Scientist: The binder covers a mostly helical surface of a DUF5615 family PIN-like protein, where hydrophobic side chains lie among charged ones, with strands and loops alongside.

The target sequence is: MSNDKLKILVDEMDDGMDDKLRKIGYDAFSVKKLRSEGKKLHTDYSIINYARENSMILVTRDTENGMACKENNLPYILLDNDEIFKIVVEKLKQF

The starting design, a 64-residue minibinder, is: NMSKIEKLRQLIKRAEQVDEELEDLIQEAKGDLEKAIKYIFALDEVNRLIRELKRQLREEEAKQ

A model of the two together, with the target as the first chain:
């Protein structure tokens, strides 16, 4: 049994979300920042393996990356761009 | 009968209000990771919109 915080790995395109997640208490990392630190995270395979080795949940917008996570039983959150855009549009309409 | 500059300023103000609301929603969603991530993503989209609108505003103001 683990008593550690959830660890979250955000995909390269979502760099910056890790900072925001950390501000609200999550243990979050970014593929882009890890790569700049020397980690060899240049393929979907390497990113999934890194997340697995470090017990991380992968956050991504890339449906192929999400499918790879599903096929490998890696916990993940796949973001639907249309749903996100709809949230923004609805908020803008309220004013 | 609003000018383009006035419309841009109004939309920027609305977008900045949405940004503040999303910041609050993110804090309220601390116990729901997927919801927090959705709001953070939405916040990123709003920030990009604000930057683009401000760029357009500067461009229009330079025509003056």
């Amino acid at each position: 049994m683990s008593n550690d915080k959830l660890k979250i790995l955000v995909d390269e395109m979502d760099d910056g979300m890790d900072d925001k997640l950390r501000k609200i208490g999550y243990d979050a990392f970014s593929v882009k920042k890890l790569r700049s630190e020397g980690k060899k995270l240049h393929t979907d395979y390497s990113i999934i393996n890194y997340a697995r080795e470090n017990s991380m949940i992968l956050v991504t917008r890339d449906t192929e990356n999400g499918m790879a996570c599903k096929e490998n039983n890696l916990p993940y959150i796949l973001l639907d761009n249309d749903e996100i855009f709809k949230i923004v549009v609805e908020k803008l309409k309220q004013f | 009968n609003m000018s383009k500059i006035e419309k841009l300023r109004q939309l920027i103000k609305r977008a900045e209000q949405v940004d503040e609301e999303l910041e609050d929603l993110i804090q309220e969603a601390k116990g729901d990771l997927e919801k927090a991530i959705k709001y953070i993503f939405a916040l990123d989209e709003v920030n990009r919109l604000i930057r683009e609108l401000k760029r357009q505003l500067r461009e229009e103001e330079a025509k003056q």

How do they meet?

Colleague: The binder uses two helices and the loop between them. Every structure and outcome here comes from a computer prediction of the interface, and none is confirmed by experiment. Each trial edits the best binder so far, which we call the reference.

Scientist: The first trial makes A29->G in the first helix and L49->K in the second. The alanine grazes target Y26, and the leucine grazes target L92. What happens?

Colleague: The pair is computed to be unfavorable and is dropped. Neither new residue keeps a steady contact. Glycine may loosen the helix, or lysine may suit a hydrophobic neighbor poorly, but the effects cannot be separated.

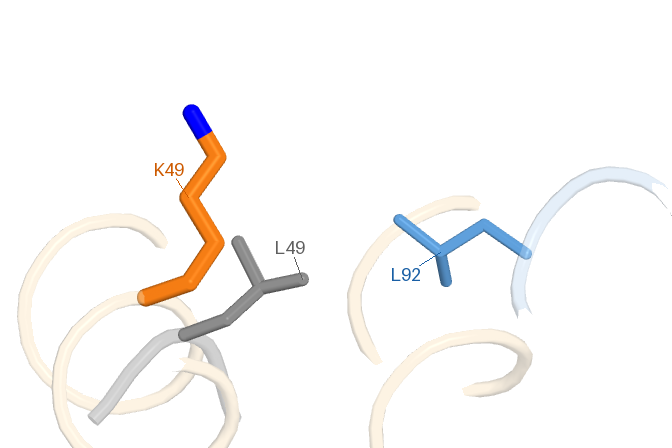
L49->K near target L92, with the old side chain gray, the new one orange and target residues blue. Each close-up shows one of several predicted models, with close polar atoms joined by dashes; the description keeps to bonds found in a majority of the models.

Scientist: What about L11->F, in the first helix, where the leucine has no lasting contact with the target?

Colleague: The prediction is about level, so the reference stands. The phenylalanine reaches target L92, as does binder R14, but extra contact need not bring an advantage.

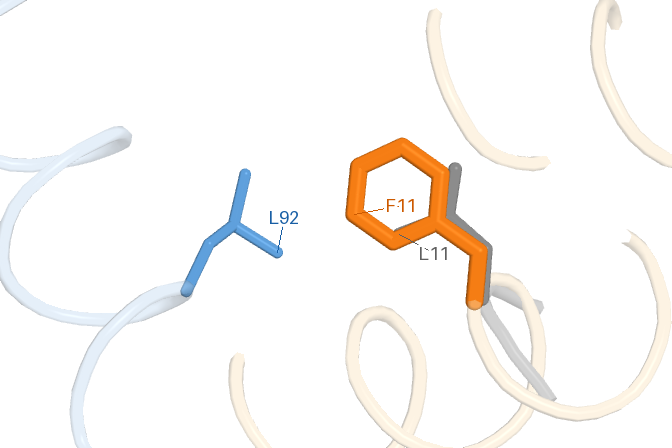
L11->F beside target L92.

Scientist: In the second helix, binder I37 rests on target M17, V59 and L79, and binder F41 on target D14, M17, R61, L79 and I84. How do I37->F and F41->K fare?

Colleague: They bring a large predicted loss, and the binder cannot be placed reliably. A rigid ring may crowd the isoleucine's site, or lysine may put an unwelcome positive charge near target R61. Neither is kept.

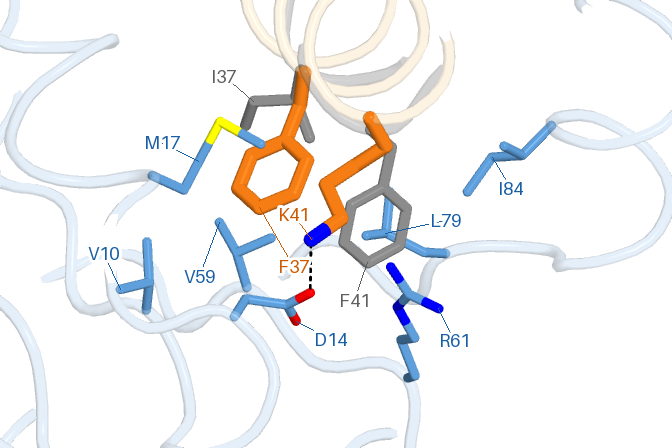
F41->K and I37->F, with target residues including M17, V59, R61, L79 and I84.

Scientist: Suppose F41->M replaces that same ring, together with K38->I. Binder K38, also in the second helix, lies against target E83 and I84 and forms a salt bridge with the glutamate.

Colleague: That comes out behind in the prediction and is set aside. The isoleucine only brushes target E83, I84 and I87, while methionine keeps the ring's partners except target D14. The missing salt bridge is a plausible cause, though this trial does not isolate it.

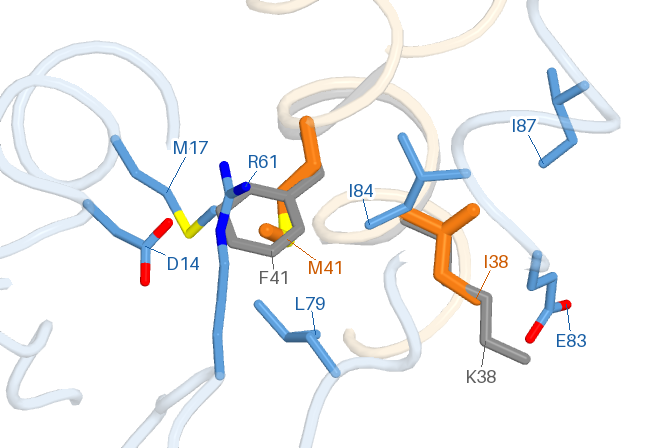
F41->M and K38->I, with target residues including R61, L79, E83, I84 and I87.

Scientist: And A15->S, where the first helix's alanine just reaches target L92?

Colleague: There is no appreciable predicted change, and alanine stays. Serine makes the same glancing contact, so either small side chain seems acceptable.

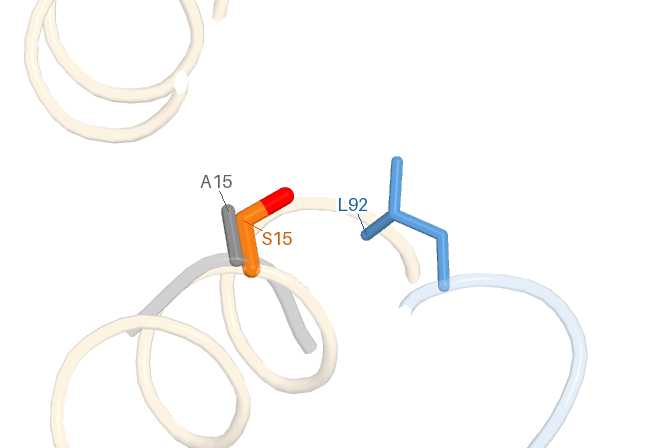
A15->S next to target L92.

Scientist: Next come R14->K and I40->K. The arginine, in the first helix, leans on target F95. The isoleucine, in the second, sits against target M17, K20 and L21.

Colleague: This is computed to be strongly unfavorable, with no dependable arrangement of the complex, and both edits are discarded. Lysine at binder position 40 would bring charge to hydrophobic residues and a target lysine. That could explain it, but the other edit may contribute.

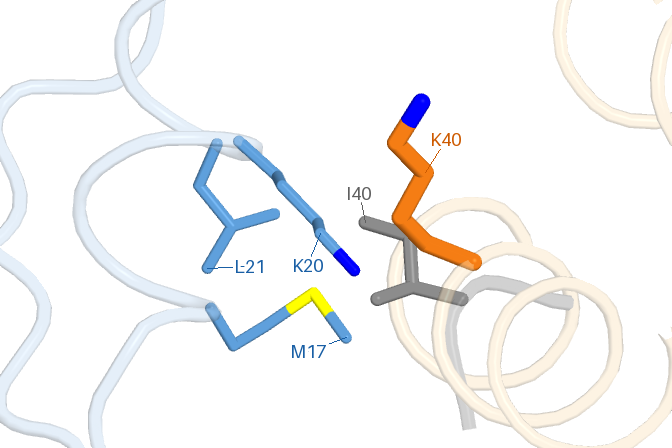
I40->K with target M17, K20 and L21.

Scientist: What of K30->R with E45->M? In the loop, binder K30 touches target I24 and hydrogen-bonds to the backbone of target Y26. In the second helix, binder E45 forms a salt bridge with target R61.

Colleague: It is a predicted gain, and both edits enter the reference. Arginine preserves the lysine's contacts, while methionine trades the salt bridge for packing against target N81, I84, F85 and V88. Binder L22 picks up target K91, binder E34 picks up target I77, and binder F41 leaves target D14 and M17 for N81. Covering that largely hydrophobic patch may be worth more than the charge pair, although neither edit is tested alone.

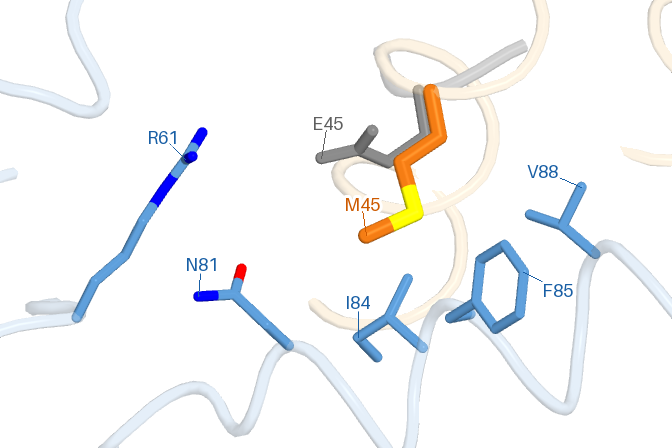
E45->M with target R61, N81, I84, F85 and V88.

Scientist: Q17->N shortens a side chain in the first helix that lies against target F95. Does it matter?

Colleague: It comes out ahead in the prediction and is carried forward. Asparagine meets the same target residue, so the contacts do not explain the improvement.

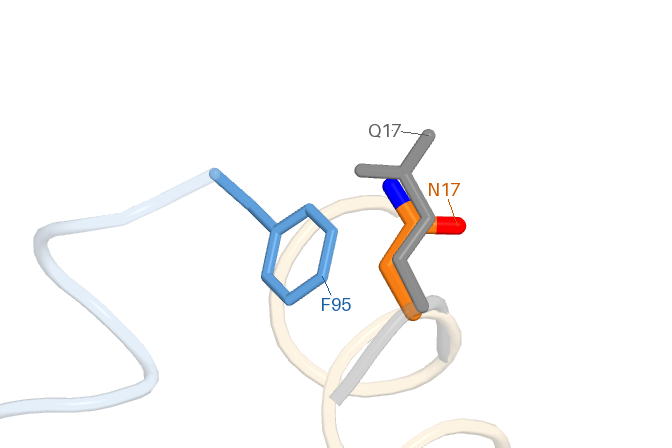
Q17->N beside target F95.

Scientist: Now R14->A is paired with F41->M. Here the arginine contacts target F95 and hydrogen-bonds to its backbone, while the phenylalanine touches target R61, L79, N81 and I84.

Colleague: The computed result is about even, leaving the reference unchanged. Alanine still touches target F95 without the hydrogen bond, methionine keeps all but target N81, and binder I37 loses target I77. Neither original side chain appears essential.

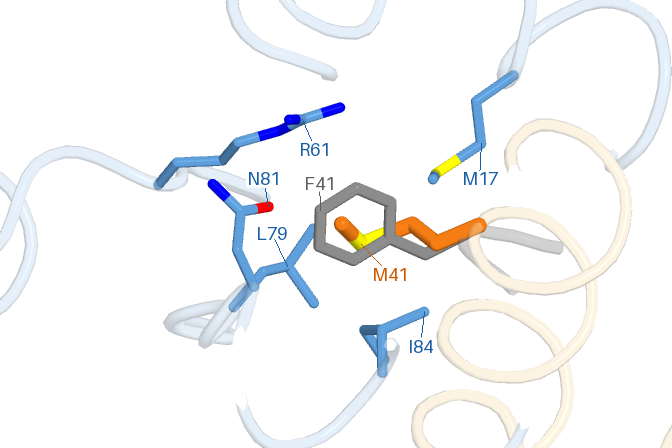
F41->M with target M17, R61, L79, N81 and I84.

Scientist: What if that ring is replaced by F41->R, alongside V18->I? The valine, in the first helix, nestles against target K91, L92 and F95.

Colleague: The predicted loss is large, so neither is adopted. Isoleucine keeps the valine's partners. Arginine touches target R61 and I84, setting positive charges close together, and binder I37 again loses target I77. Repulsion is a likely reason, though the extra bulk at binder position 18 cannot be excluded.

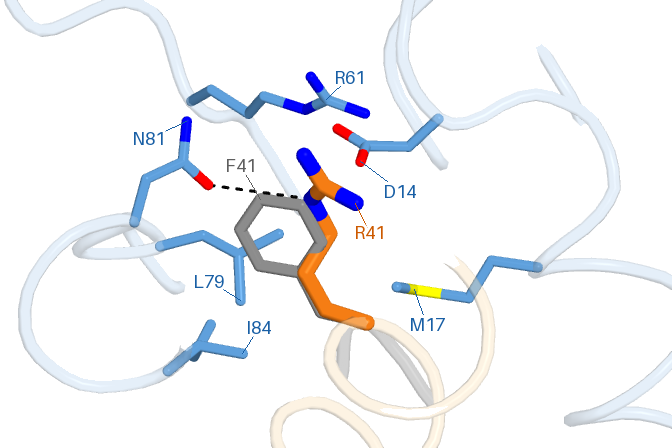
F41->R with target D14, M17, R61, L79, N81 and I84.

Scientist: How about I26->L alone? That isoleucine in the first helix rests on target I24.

Colleague: The edit is computed to be unfavorable, and isoleucine remains. Leucine still meets target I24, but other contacts shift. Binder E21 gains target F95 and binder E23 forms a salt bridge with target K20, while binder L22 and L43 lose target K91 and K20, respectively. The different branching may change how the helices sit.

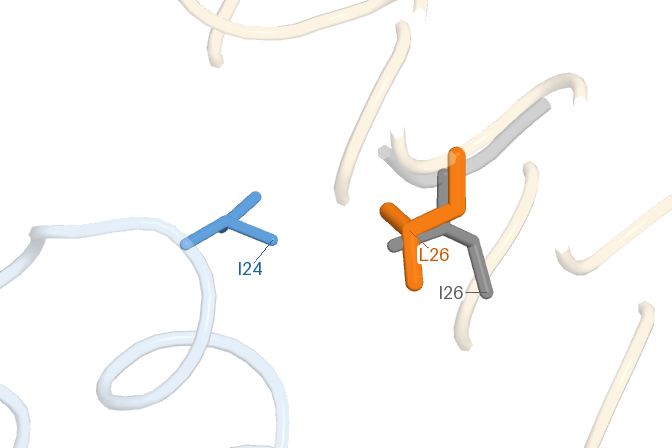
I26->L beside target I24.

Scientist: Take E21->W with L43->E. The first helix's glutamate lies along target K91 and forms a salt bridge with it, and the second helix's leucine touches target K20.

Colleague: They come out far behind in the prediction and are dropped. Tryptophan contacts target I87, K91 and F95, and the new glutamate pairs with target K20. However, the original salt bridge is gone, binder L22 loses target K91, and binder R48 sits near the like charge of target R61. The new contacts apparently fail to repay those costs.

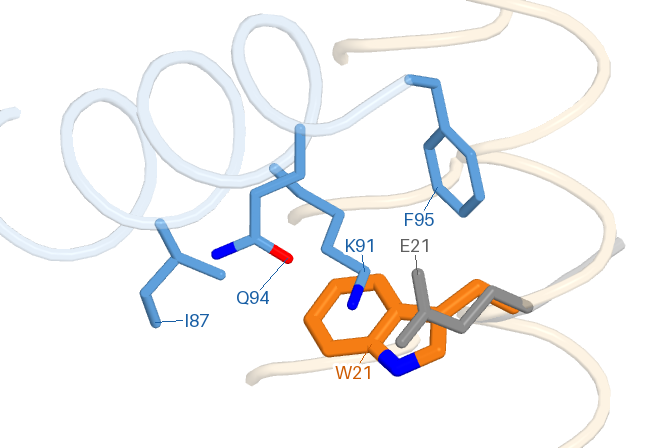
E21->W with target I87, K91, Q94 and F95.

Scientist: I26->L returns at the contact with target I24, now with A42->H. That alanine in the second helix lightly touches target I84, I87 and V88.

Colleague: A large predicted loss rules out the pair, and the binder's placement becomes uncertain. I26->L alone costs less, so histidine probably adds harm, perhaps because there is little room against the target helix.

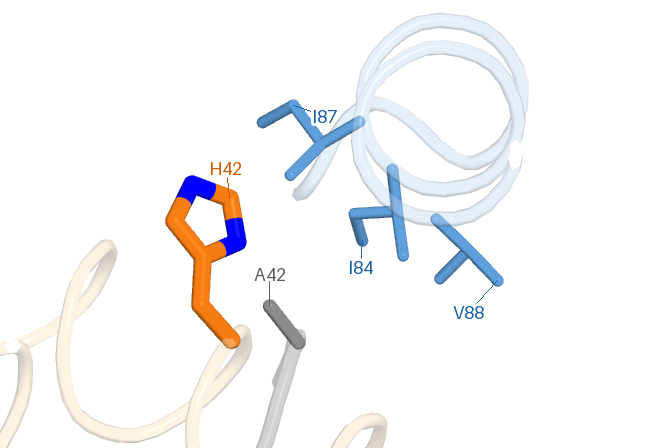
A42->H with target I84, I87 and V88.

Scientist: What follows from D32->L and I37->R? The loop aspartate skims target Y26, and the isoleucine now contacts target M17, L21, V59, I77 and L79.

Colleague: The combination is computed to be strongly unfavorable and is not retained. No trustworthy pose emerges. Burying arginine's charge in that hydrophobic patch would plausibly be costly, though losing the aspartate could also disturb the loop.

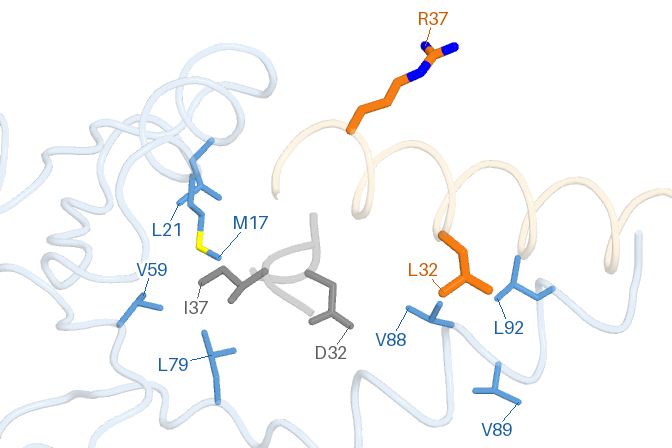
I37->R and D32->L laid onto the earlier design's pose, with target residues including M17, L21, V59 and L79.

Scientist: And E21->A with A42->N? These replace the salt bridge partner of target K91 and the alanine near target I84, I87 and V88.

Colleague: The design falls far behind in the prediction, with no reliable placement, so the reference holds. Both larger replacements at binder position 42 accompany large losses, as do both removals of binder E21. Crowding and a lost charge pair are each reasonable suspects.

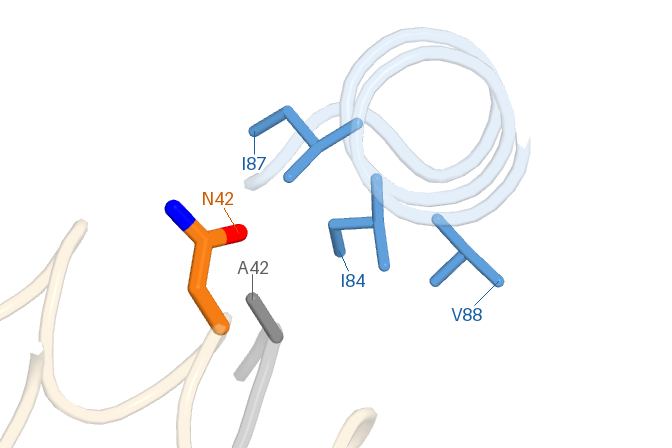
A42->N with target I84, I87 and V88.

Scientist: A15->S reappears, this time with F41->A. The alanine grazes target L92, and the ring lies against target R61, L79, N81 and I84.

Colleague: This gives a large predicted gain and becomes the reference. Serine still grazes target L92, and the new alanine touches only target I84. Binder R14 gains a hydrogen bond to the backbone of target L92, binder E21 gains target F95, and binder L22 loses target K91. Since A15->S alone is neutral on an earlier reference, F41->A is the likelier cause. Removing bulk that methionine largely retains may let the binder settle better.

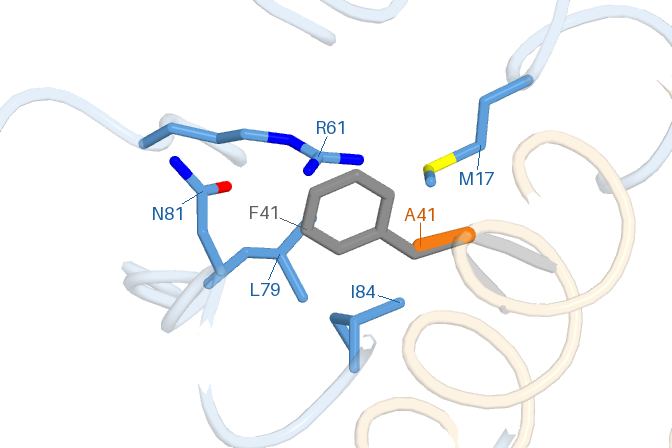
F41->A with target M17, R61, L79, N81 and I84.

Scientist: What does L33->V do? The leucine, early in the second helix, contacts target I8, Y26 and I77.

Colleague: The prediction hardly moves, and leucine is retained. Valine keeps target I8 and Y26, exchanges target I77 for L6, and makes a backbone hydrogen bond with target Y26. The exchanges may roughly cancel.

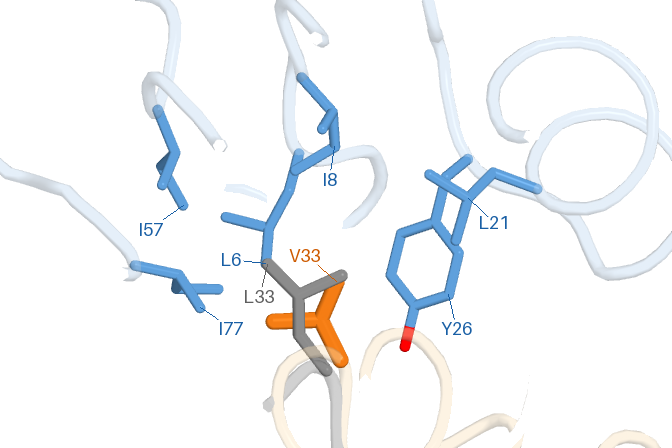
L33->V with target L6, I8, L21, Y26, I57 and I77.

Scientist: And L25->M, where the first helix's leucine only brushes target K91?

Colleague: It is computed to be about neutral and is not carried forward. Methionine lies more fully against target K91, but contact with a flexible lysine may be worth little.

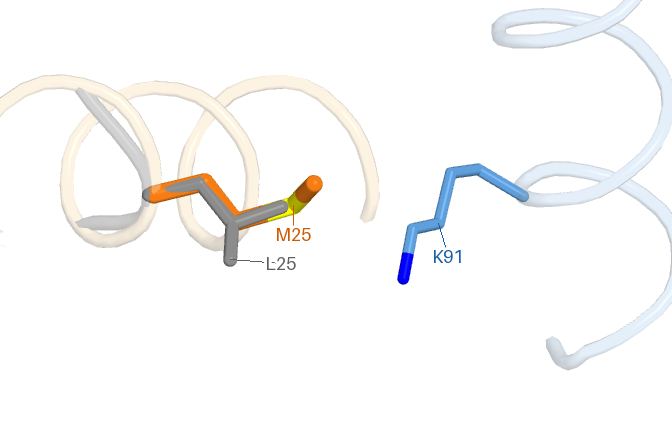
L25->M beside target K91.

Scientist: Consider Q10->R and N17->D, both in the first helix. The glutamine has no steady target partner, and the asparagine touches target F95.

Colleague: They roughly tie with the reference in the prediction, so it stays. Arginine finds no steady partner either, and aspartate still meets target F95. Binder R14 loses its hydrogen bond to target L92 and binder E21 loses target F95, which suggests that those contacts are not decisive.

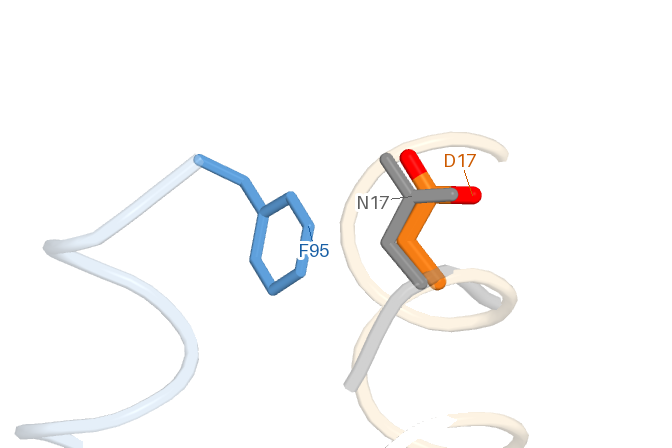
N17->D beside target F95.

Scientist: Which design is best overall?

Colleague: The one carrying A15->S, Q17->N, K30->R, F41->A and E45->M. It comes out far ahead of the start in the prediction, with a confidently modelled interface.

Its sequence is: NMSKIEKLRQLIKRSENVDEELEDLIQEARGDLEKAIKYIAALDMVNRLIRELKRQLREEEAKQ

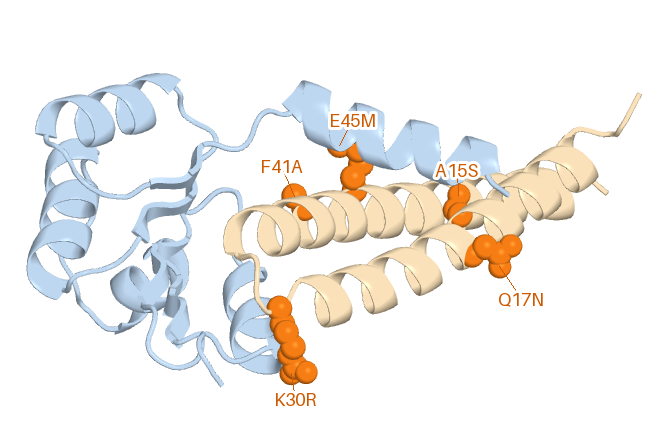
The whole final complex, with the target pale blue, the binder pale orange and side chains that differ from the start as orange spheres.

Scientist: So what does this target want from a binder?

Colleague: The predictions favor a hydrophobic face on the second helix. Binder I37 and I40 cover the patch around target M17 and L21, leucine or valine at binder position 33 meets target I8 and Y26, and binder M45 lies on target I84, F85 and V88. Among these, alanine is favored at binder positions 41 and 42, facing target I84 and I87.

On the first helix, the favored design sets V18 against target K91, L92 and F95, prefers asparagine to glutamine at position 17, and prefers isoleucine to leucine at position 26. In the loop, binder R30 makes backbone hydrogen bonds with target N3 and Y26. Salt bridges join binder E21 to target K91 and binder K38 to target E83.

The predictions argue against positive charge at binder positions 37, 40 and 41, larger side chains at 42, and giving up those salt bridges, although these warnings all rest on paired edits. They favor a side chain that fits its site over one that simply touches more of the target.